Side-chain swaps in a minibinder against a Bacillaceae SMI1-KNR4 protein

The target was an SMI1-KNR4 cell-wall protein from Bacillaceae, or possibly one domain of it.

Target sequence: MVYKEILKKIHDTPTDYKFDKLIDSVIDEDSMLDGIPQDYINFLKEVGYGSVSDGYFMFYGGLIEADEIYDANDNPEIKNILLFGDNFSGDAIGFQTTNNWSIVEIWHEDLSIIPRDEKSFRELAERIFLREL

The starting design was a helical minibinder of 80 residues: SRERVRQAFQMDFENMFGQMTPEELEEFRERLEEAVEEFEATDDEAERRRILFELFGPPLAPERQELLEEVAREVLERLQ

Backbone model:
Amino acid sequence: MVYKEILKKIHDTPTDYKFDKLIDSVIDEDSMLDGIPQDYINFLKEVGYGSVSDGYFMFYGGLIEADEIYDANDNPEIKNILLFGDNFSGDAIGFQTTNNWSIVEIWHEDLSIIPRDEKSFRELAERIFLREL
Amino acid sequence: SRERVRQAFQMDFENMFGQMTPEELEEFRERLEEAVEEFEATDDEAERRRILFELFGPPLAPERQELLEEVAREVLERLQ
């Protein structure tokens, strides 16, 4: 089990970490994507989807194409991004599939794409659960 | 998928509306109705984007207007 510390936080403080489990068929859809990080698939399986600390961050129930949310006319480069969550204020975080699935932010004001420093999804998720985003 | 987007919008609206006073919620309901009417009255995509931006903030895809309206109304109804 990859996310023991995160699962402990959810169990111990369910008012701050509101998560639900996903069914296998939903997870299987994303697991078929070539190159998808395994630590993200493990997160979907072990943790699921939900919110951290009332408006701090939301993890989606699977990847969402950025142009399903944002108007790609404002930045066509978002078409290469699959989102896994947002900060409840319109800024999202996801994987840039054209750059080895590296982690990027999309800022809502101009849809600028900003690289994150984290080297893995697991590193980022752990920081989010510590509210150190 | 549409279901994932719907779920994300629902969580966003639950958070947004949960931070509002009853007066702010009523003001939002009025702005939502005005925005829907304005959105349906125009075919200009730039104007549709502007209407969504003024109501919701981010530059959202205009084809999500019906889904946004549906989810916002559903969440507002639960808060009554």
């Amino acid at each position: 089990m990859v996310y023991k510390e995160i699962l402990k936080k959810i169990h111990d403080t369910p008012t701050d970490y509101k998560f639900d489990k996903l069914i296998d068929s939903v997870i299987d859809e994303d697991s078929m994507l070539d190159g998808i990080p395994q630590d993200y698939i493990n997160f979907l399986k072990e943790v699921g989807y939900g919110s951290v600390s009332d408006g701090y961050f939301m993890f989606y129930g699977g990847l969402i194409e950025a142009d399903e949310i944002y108007d790609a006319n404002d930045n066509p480069e978002i078409k290469n991004i699959l989102l896994f969550g947002d900060n409840f204020s319109g800024d999202a975080i996801g994987f840039q599939t054209t750059n080895n699935w590296s982690i990027v932010e999309i800022w809502h004001e101009d849809l600028s794409i900003i690289p994150r420093d984290e080297k893995s999804f697991r590193e980022l998720a752990e920081r989010i659960f510590l509210r150190e985003l | 998928s549409r279901e994932r987007v719907r779920q994300a919008f629902q969580m966003d609206f639950e958070n947004m509306f949960g931070q509002m006073t009853p007066e702010e919620l009523e003001e939002f309901r009025e702005r939502l109705e005005e925005a829907v009417e304005e959105f349906e009255a125009t075919d200009d995509e730039a104007e549709r984007r502007r209407i969504l931006f003024e109501l919701f903030g981010p530059p959202l895809a205009p084809e999500r207007q019906e889904l946004l309206e549906e989810v916002a109304r559903e969440v507002l109804e639960r808060l009554q």

The site on the target combined acidic residues (E29, D30, D54, E68, D71, D74, D86) with hydrophobic and aromatic ones (Y49, M58, Y60, I64, I69, F88). The binder met it with helix 1, part of helix 3 and the following loop. Every structure, and every judgment of whether binding rose, fell or held, was computed rather than measured. Each mutant was compared with the current lead, initially the starting design.

1. The first mutant swapped D to E at position 12 and E to K at position 45, where the old residues lay near the target's like-charged D86 and D71, respectively. Predicted binding was greatly impaired. E12 reached target F88 but remained near D86, K45 found no steady partner, and binder P59 lost its backbone hydrogen bond to D71, which may have loosened the loop.

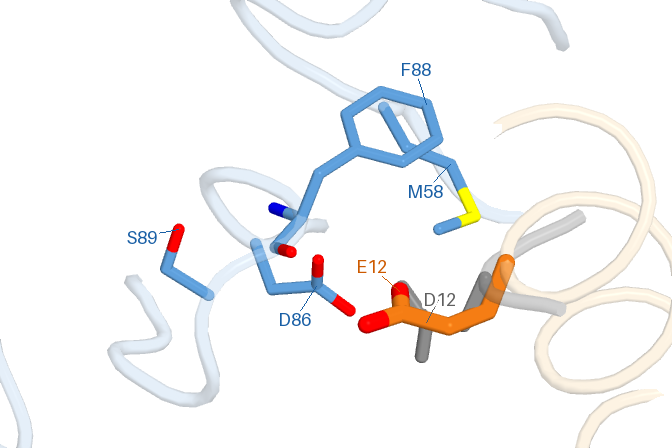
D to E at position 12 beside target M58, D86 and F88, with the old side chain gray, the new one orange and target residues blue. The close-ups each come from a single predicted structure, whose polar contacts are dashed; the text goes by what most predictions agree on, which may be fewer bonds.

2. Next came R to S at position 4 and P to A at position 59. R4 had formed salt bridges with target E29 and D30, while loop residue P59 lay against H108 and L111. Given both swaps, the binder was predicted to bind far worse. No reliable pose emerged, plausibly because serine could not replace those salt bridges, though the proline may also have mattered.

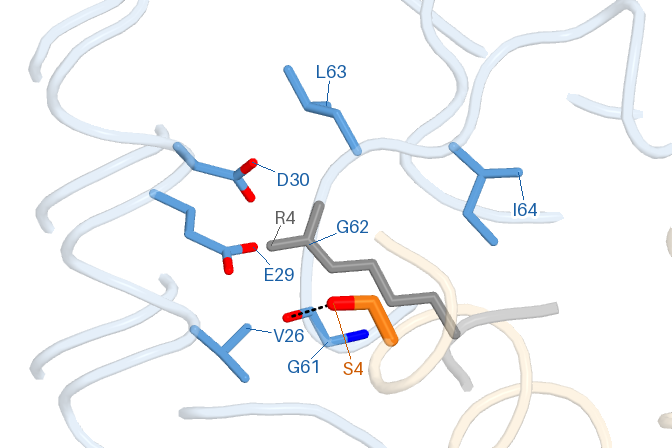
R to S at position 4, with target E29, D30 and I64.

3. This mutant paired R to Y at position 4 with F to L at position 9, where the phenyl ring had rested on target I69. The computed verdict was severe impairment, and the binder's placement was uncertain. Losing the positive charge, the ring or both could have been responsible.

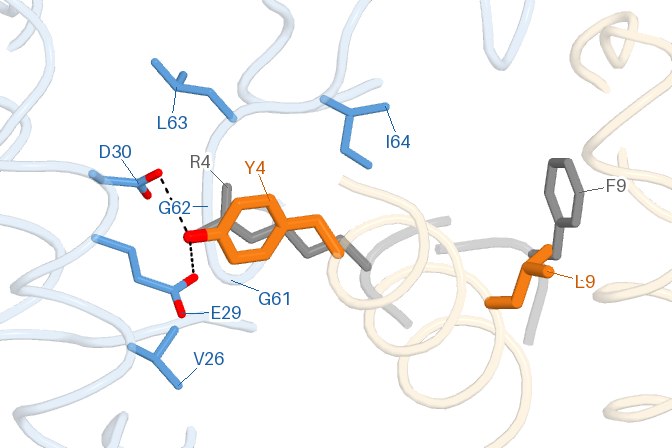
R to Y at position 4 and F to L at position 9, with target E29, D30 and I64.

4. In helix 1, V to I at position 5 accompanied A to D at position 8. V5 had touched target I64, E68 and I69, and A8 had touched Y60. The pair was predicted to be strongly unfavorable and gave no trustworthy pose. Burying a carboxylate against an aromatic ring would probably be costly.

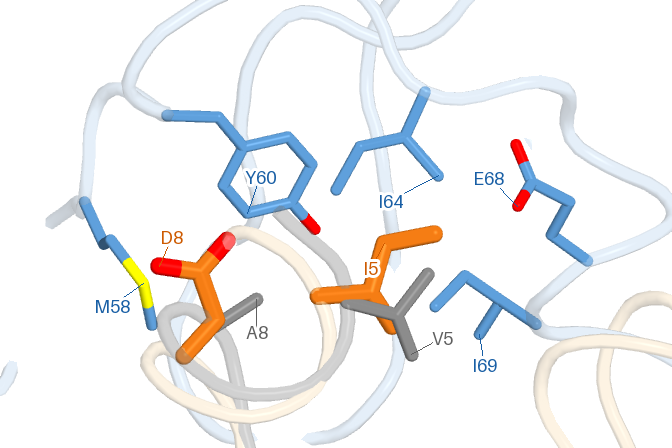
V to I at position 5 and A to D at position 8, overlaid on the earlier pose near target Y60, I64 and I69.

5. V to I at position 5 returned, now with D to T at position 12, the site near target D86. Predicted binding was preserved, and the current lead stayed. I5 kept valine's partners and T12 only grazed M58 and F88, while binder S1 and R64 lost their bonds to E68. Isoleucine thus seemed tolerable, casting suspicion on D8 in the previous mutant.

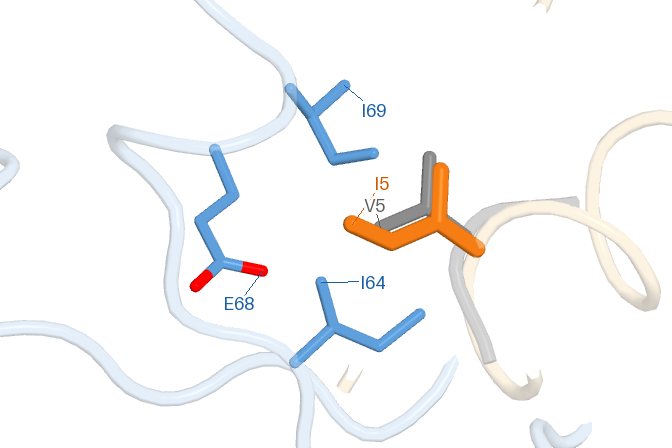
V to I at position 5, with target I64, E68 and I69.

6. Q to M at position 7 was combined with F to H at position 9, replacing residues that lay against target Y49 and I69, respectively. The mutant was expected to bind much worse and could not be placed with confidence. Histidine, smaller and more polar than phenylalanine, may have covered I69 poorly.

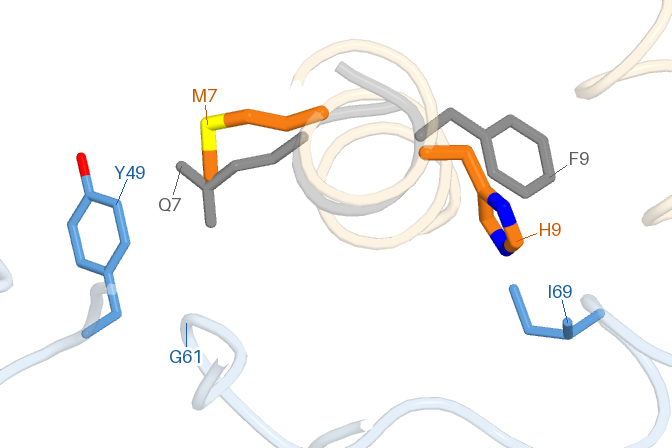
F to H at position 9 and Q to M at position 7, overlaid on the earlier pose near target Y49 and I69.

7. The loop received L to A at position 60 and E to Q at position 63. L60 had touched target I69, whereas E63 had no lasting partner. The modelled verdict was a large impairment, without a dependable pose. Trimming the leucine perhaps removed support for the loop.

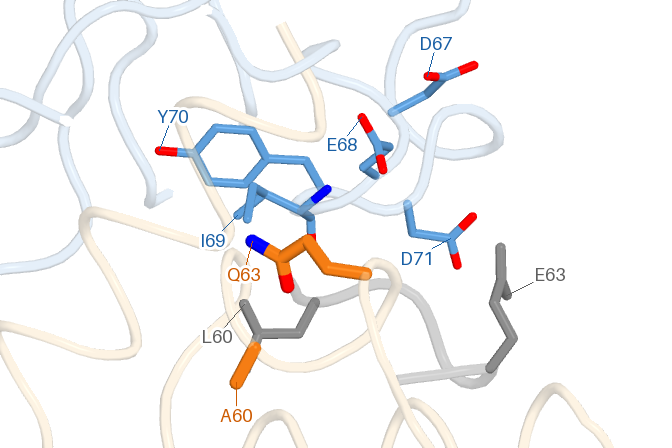
L to A at position 60 and E to Q at position 63, overlaid on the earlier pose near target I69, Y70 and D71.

8. S to M at position 1 came with L to F at position 60. S1 had made a backbone hydrogen bond to target E68, and L60 had touched I69. The prediction was strongly unfavorable. M1 lay against I64 and E68 without that bond, and F60 still met I69, but binder P59 lost its bond to D71. The larger ring may have shifted the loop.

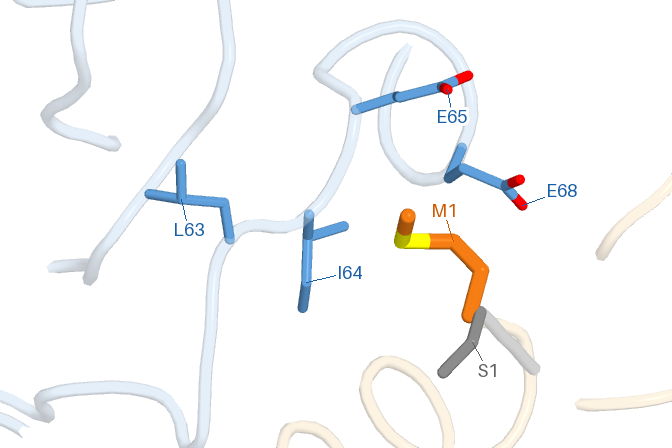
S to M at position 1, with target I64 and E68.

9. F to E at position 9 was paired with R to Q at position 64. F9 had covered target I69, and R64 had held E68 by a salt bridge and a hydrogen bond. Computed binding was greatly impaired, with no credible pose. Placing an acid against a hydrophobic residue and removing a complementary charge could each have hurt.

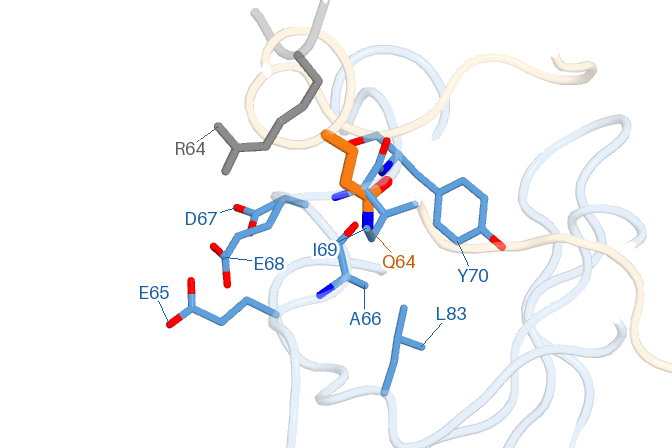
R to Q at position 64, overlaid on the earlier pose near target D67, E68 and I69.

10. D to E at position 12, near target D86, was joined by P to M at position 62, where proline had rested on D71. The binder was predicted to bind far worse, and its pose was unresolved. Both E12 mutants had now fared badly, although neither isolated that swap, and losing proline might have relaxed the loop.

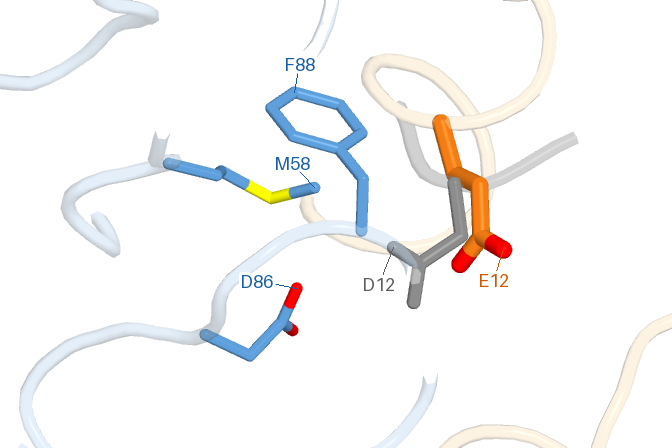
D to E at position 12, with target M58, D86 and F88.

11. The next swaps were N to H at position 15 and P to E at position 58. N15 had hydrogen-bonded to the backbone of target G55 and touched F88, while P58 lay on H108. The computed verdict was improvement, and this mutant became the current lead. H15 sat against G55 and F88, and E58 stayed on H108. Ring packing by H15 may have helped, but the two swaps' contributions could not be separated.

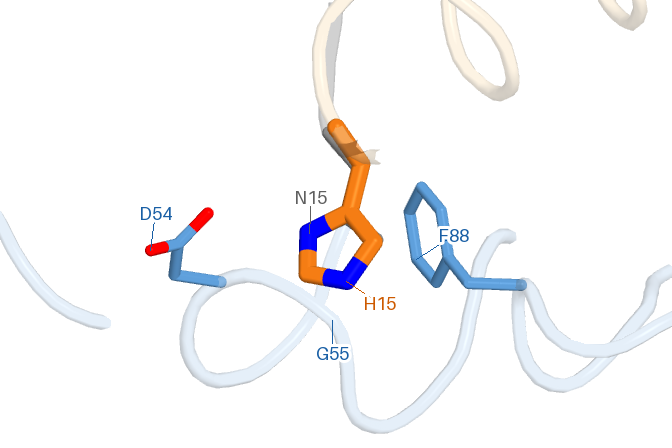
N to H at position 15, with target D54, G55 and F88.

12. A to V at position 8, facing target Y60, was combined with F to W at position 39, a helix 2 site without steady target contact. The predicted effect was unfavorable. V8 additionally reached I64, but binder R4 lost a recently gained hydrogen bond to G61. Together with the D8 mutant, this suggested little room at position 8, though W39 might have disturbed the fold.

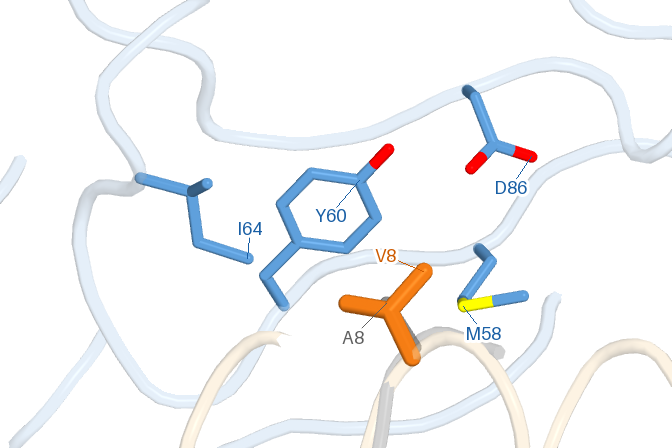
A to V at position 8, with target M58, Y60 and I64.

13. F to W at position 9, on target I69, came with E to L at position 69, a helix 4 site with no stable target partner. Predicted binding was improved, and both swaps were carried into the current lead. W9 still covered I69, and binder L69 remained out of steady contact. Binder D12 gained contact with target M58, as did H15 with D54. A large aromatic at position 9 fitted the earlier losses with L, H and E, but L69 could have contributed indirectly.

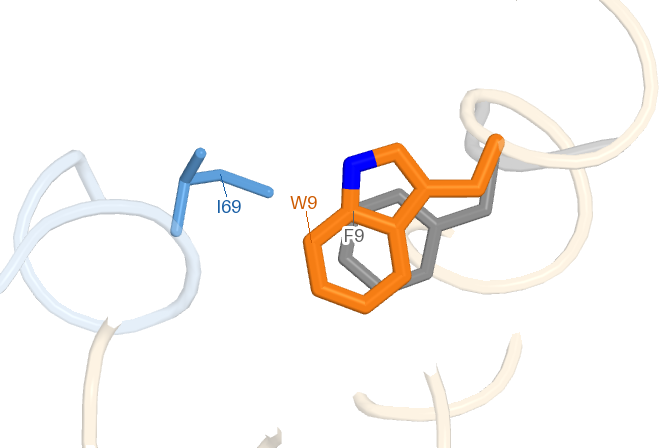
F to W at position 9, with target I69.

14. The loop received P to K at position 59 and R to K at position 64. P59 had bonded to the backbone of target D71 and touched L111, and R64 had lain against E68 in a salt bridge. The mutant was expected to bind worse. The backbone bond and salt bridge survived, and K59 bonded to E109, but packing on L111 and E68 disappeared. Extra positive charge apparently did not compensate.

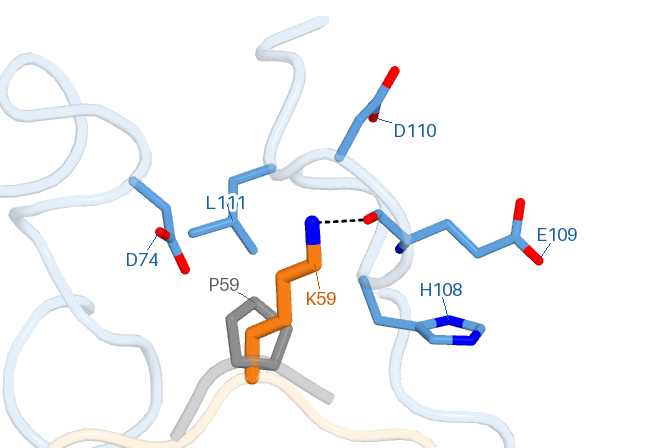
P to K at position 59, with target H108, E109 and L111.

15. S to T at position 1 accompanied A to K at position 61. S1 had bonded to target E68, while A61 nestled against E68, I69 and Y70 and shared a backbone hydrogen bond with I69. The modelled verdict was severe impairment. Both bonds persisted and K61 reached D67 and D71, yet binder W9 lost I69 and D12 lost M58. The long lysine may have displaced helix 1.

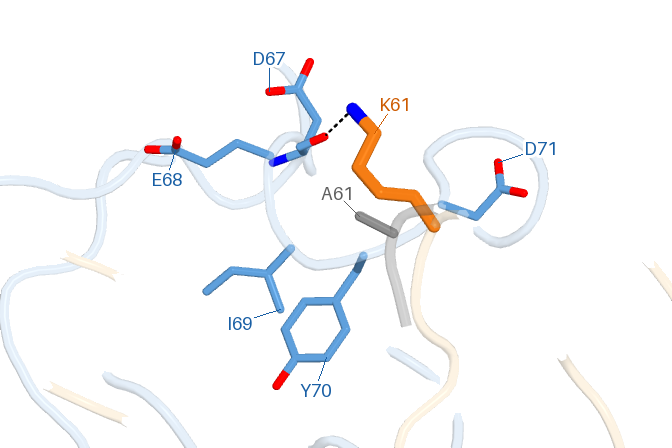
A to K at position 61, with target D67, E68, I69, Y70 and D71.

16. Q to F at position 7 was paired with D to L at position 12. Q7 had touched target Y49, and D12 lay on M58 near D86. The prediction was unfavorable. F7 kept Y49, while L12 traded M58 for F88. As with T12, removing the like charge brought no evident gain, and the contacts did not clearly explain the decline.

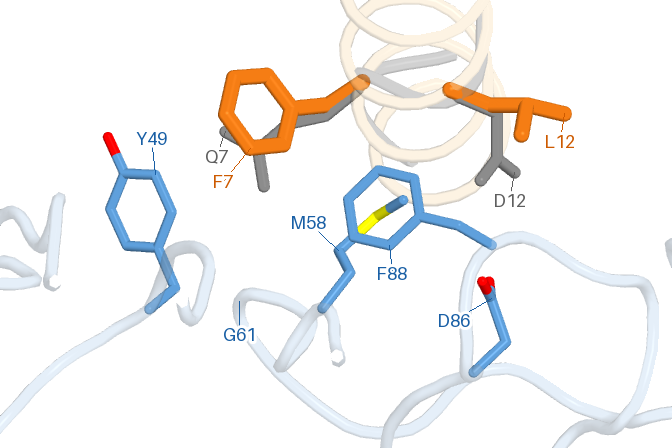
D to L at position 12 and Q to F at position 7, with target Y49, M58, D86 and F88.

17. R to F at position 4, the partner of target E29 and D30, came with L to V at position 60, which by then only brushed I69, Y70 and D71. Predicted binding was impaired. V60 remained peripheral, and F4 lay against G61, G62 and I64 without the salt bridges or the hydrogen bond to L63. As with S4 and Y4, the missing charge was a likely cause.

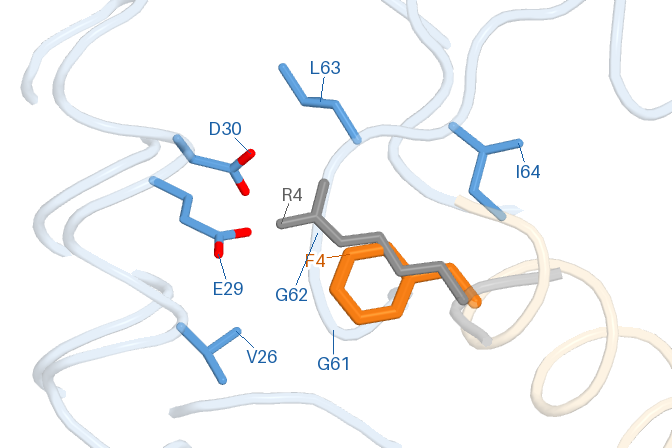
R to F at position 4, with target E29, D30, G62 and I64.

The best design was mutant 13, carrying W9, H15, E58 and L69. It was predicted to bind far better than the start, with a confidently modelled interface in which binder H15 and Q19 both hydrogen-bonded to target D54.

Final sequence: SRERVRQAWQMDFEHMFGQMTPEELEEFRERLEEAVEEFEATDDEAERRRILFELFGEPLAPERQELLLEVAREVLERLQ

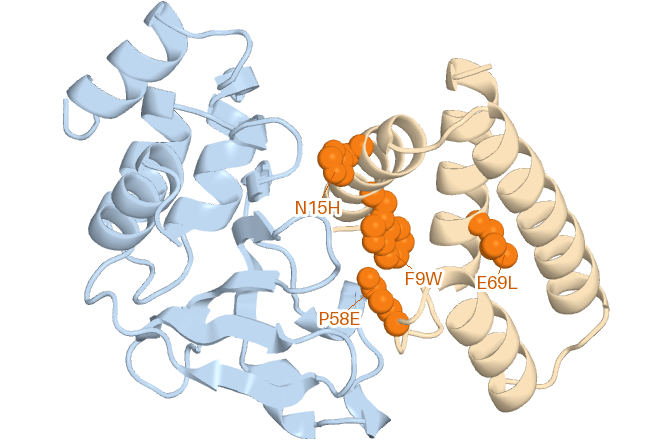
The final complex, with the target pale blue, the binder pale orange and side chains that differ from the start shown as orange spheres.

For this target, the predictions favored positive side chains facing the acidic patches: binder R4 at E29 and D30, R49 at D71 and D74, and R64 at E68. Along helix 1 they favored V or I at position 5, a small residue at 8 against target Y60, a large aromatic at 9 over I69, and histidine at 15 beside D54 and F88. In the binder's loop they favored keeping P59, L60, A61 and P62, with backbone hydrogen bonds to target D71 and I69. They disfavored uncharged residues at position 4, acids at 8 or 9, glutamate at 12, and lysine at 59 or 61. Because swaps always came in pairs, each of these preferences remained an inference.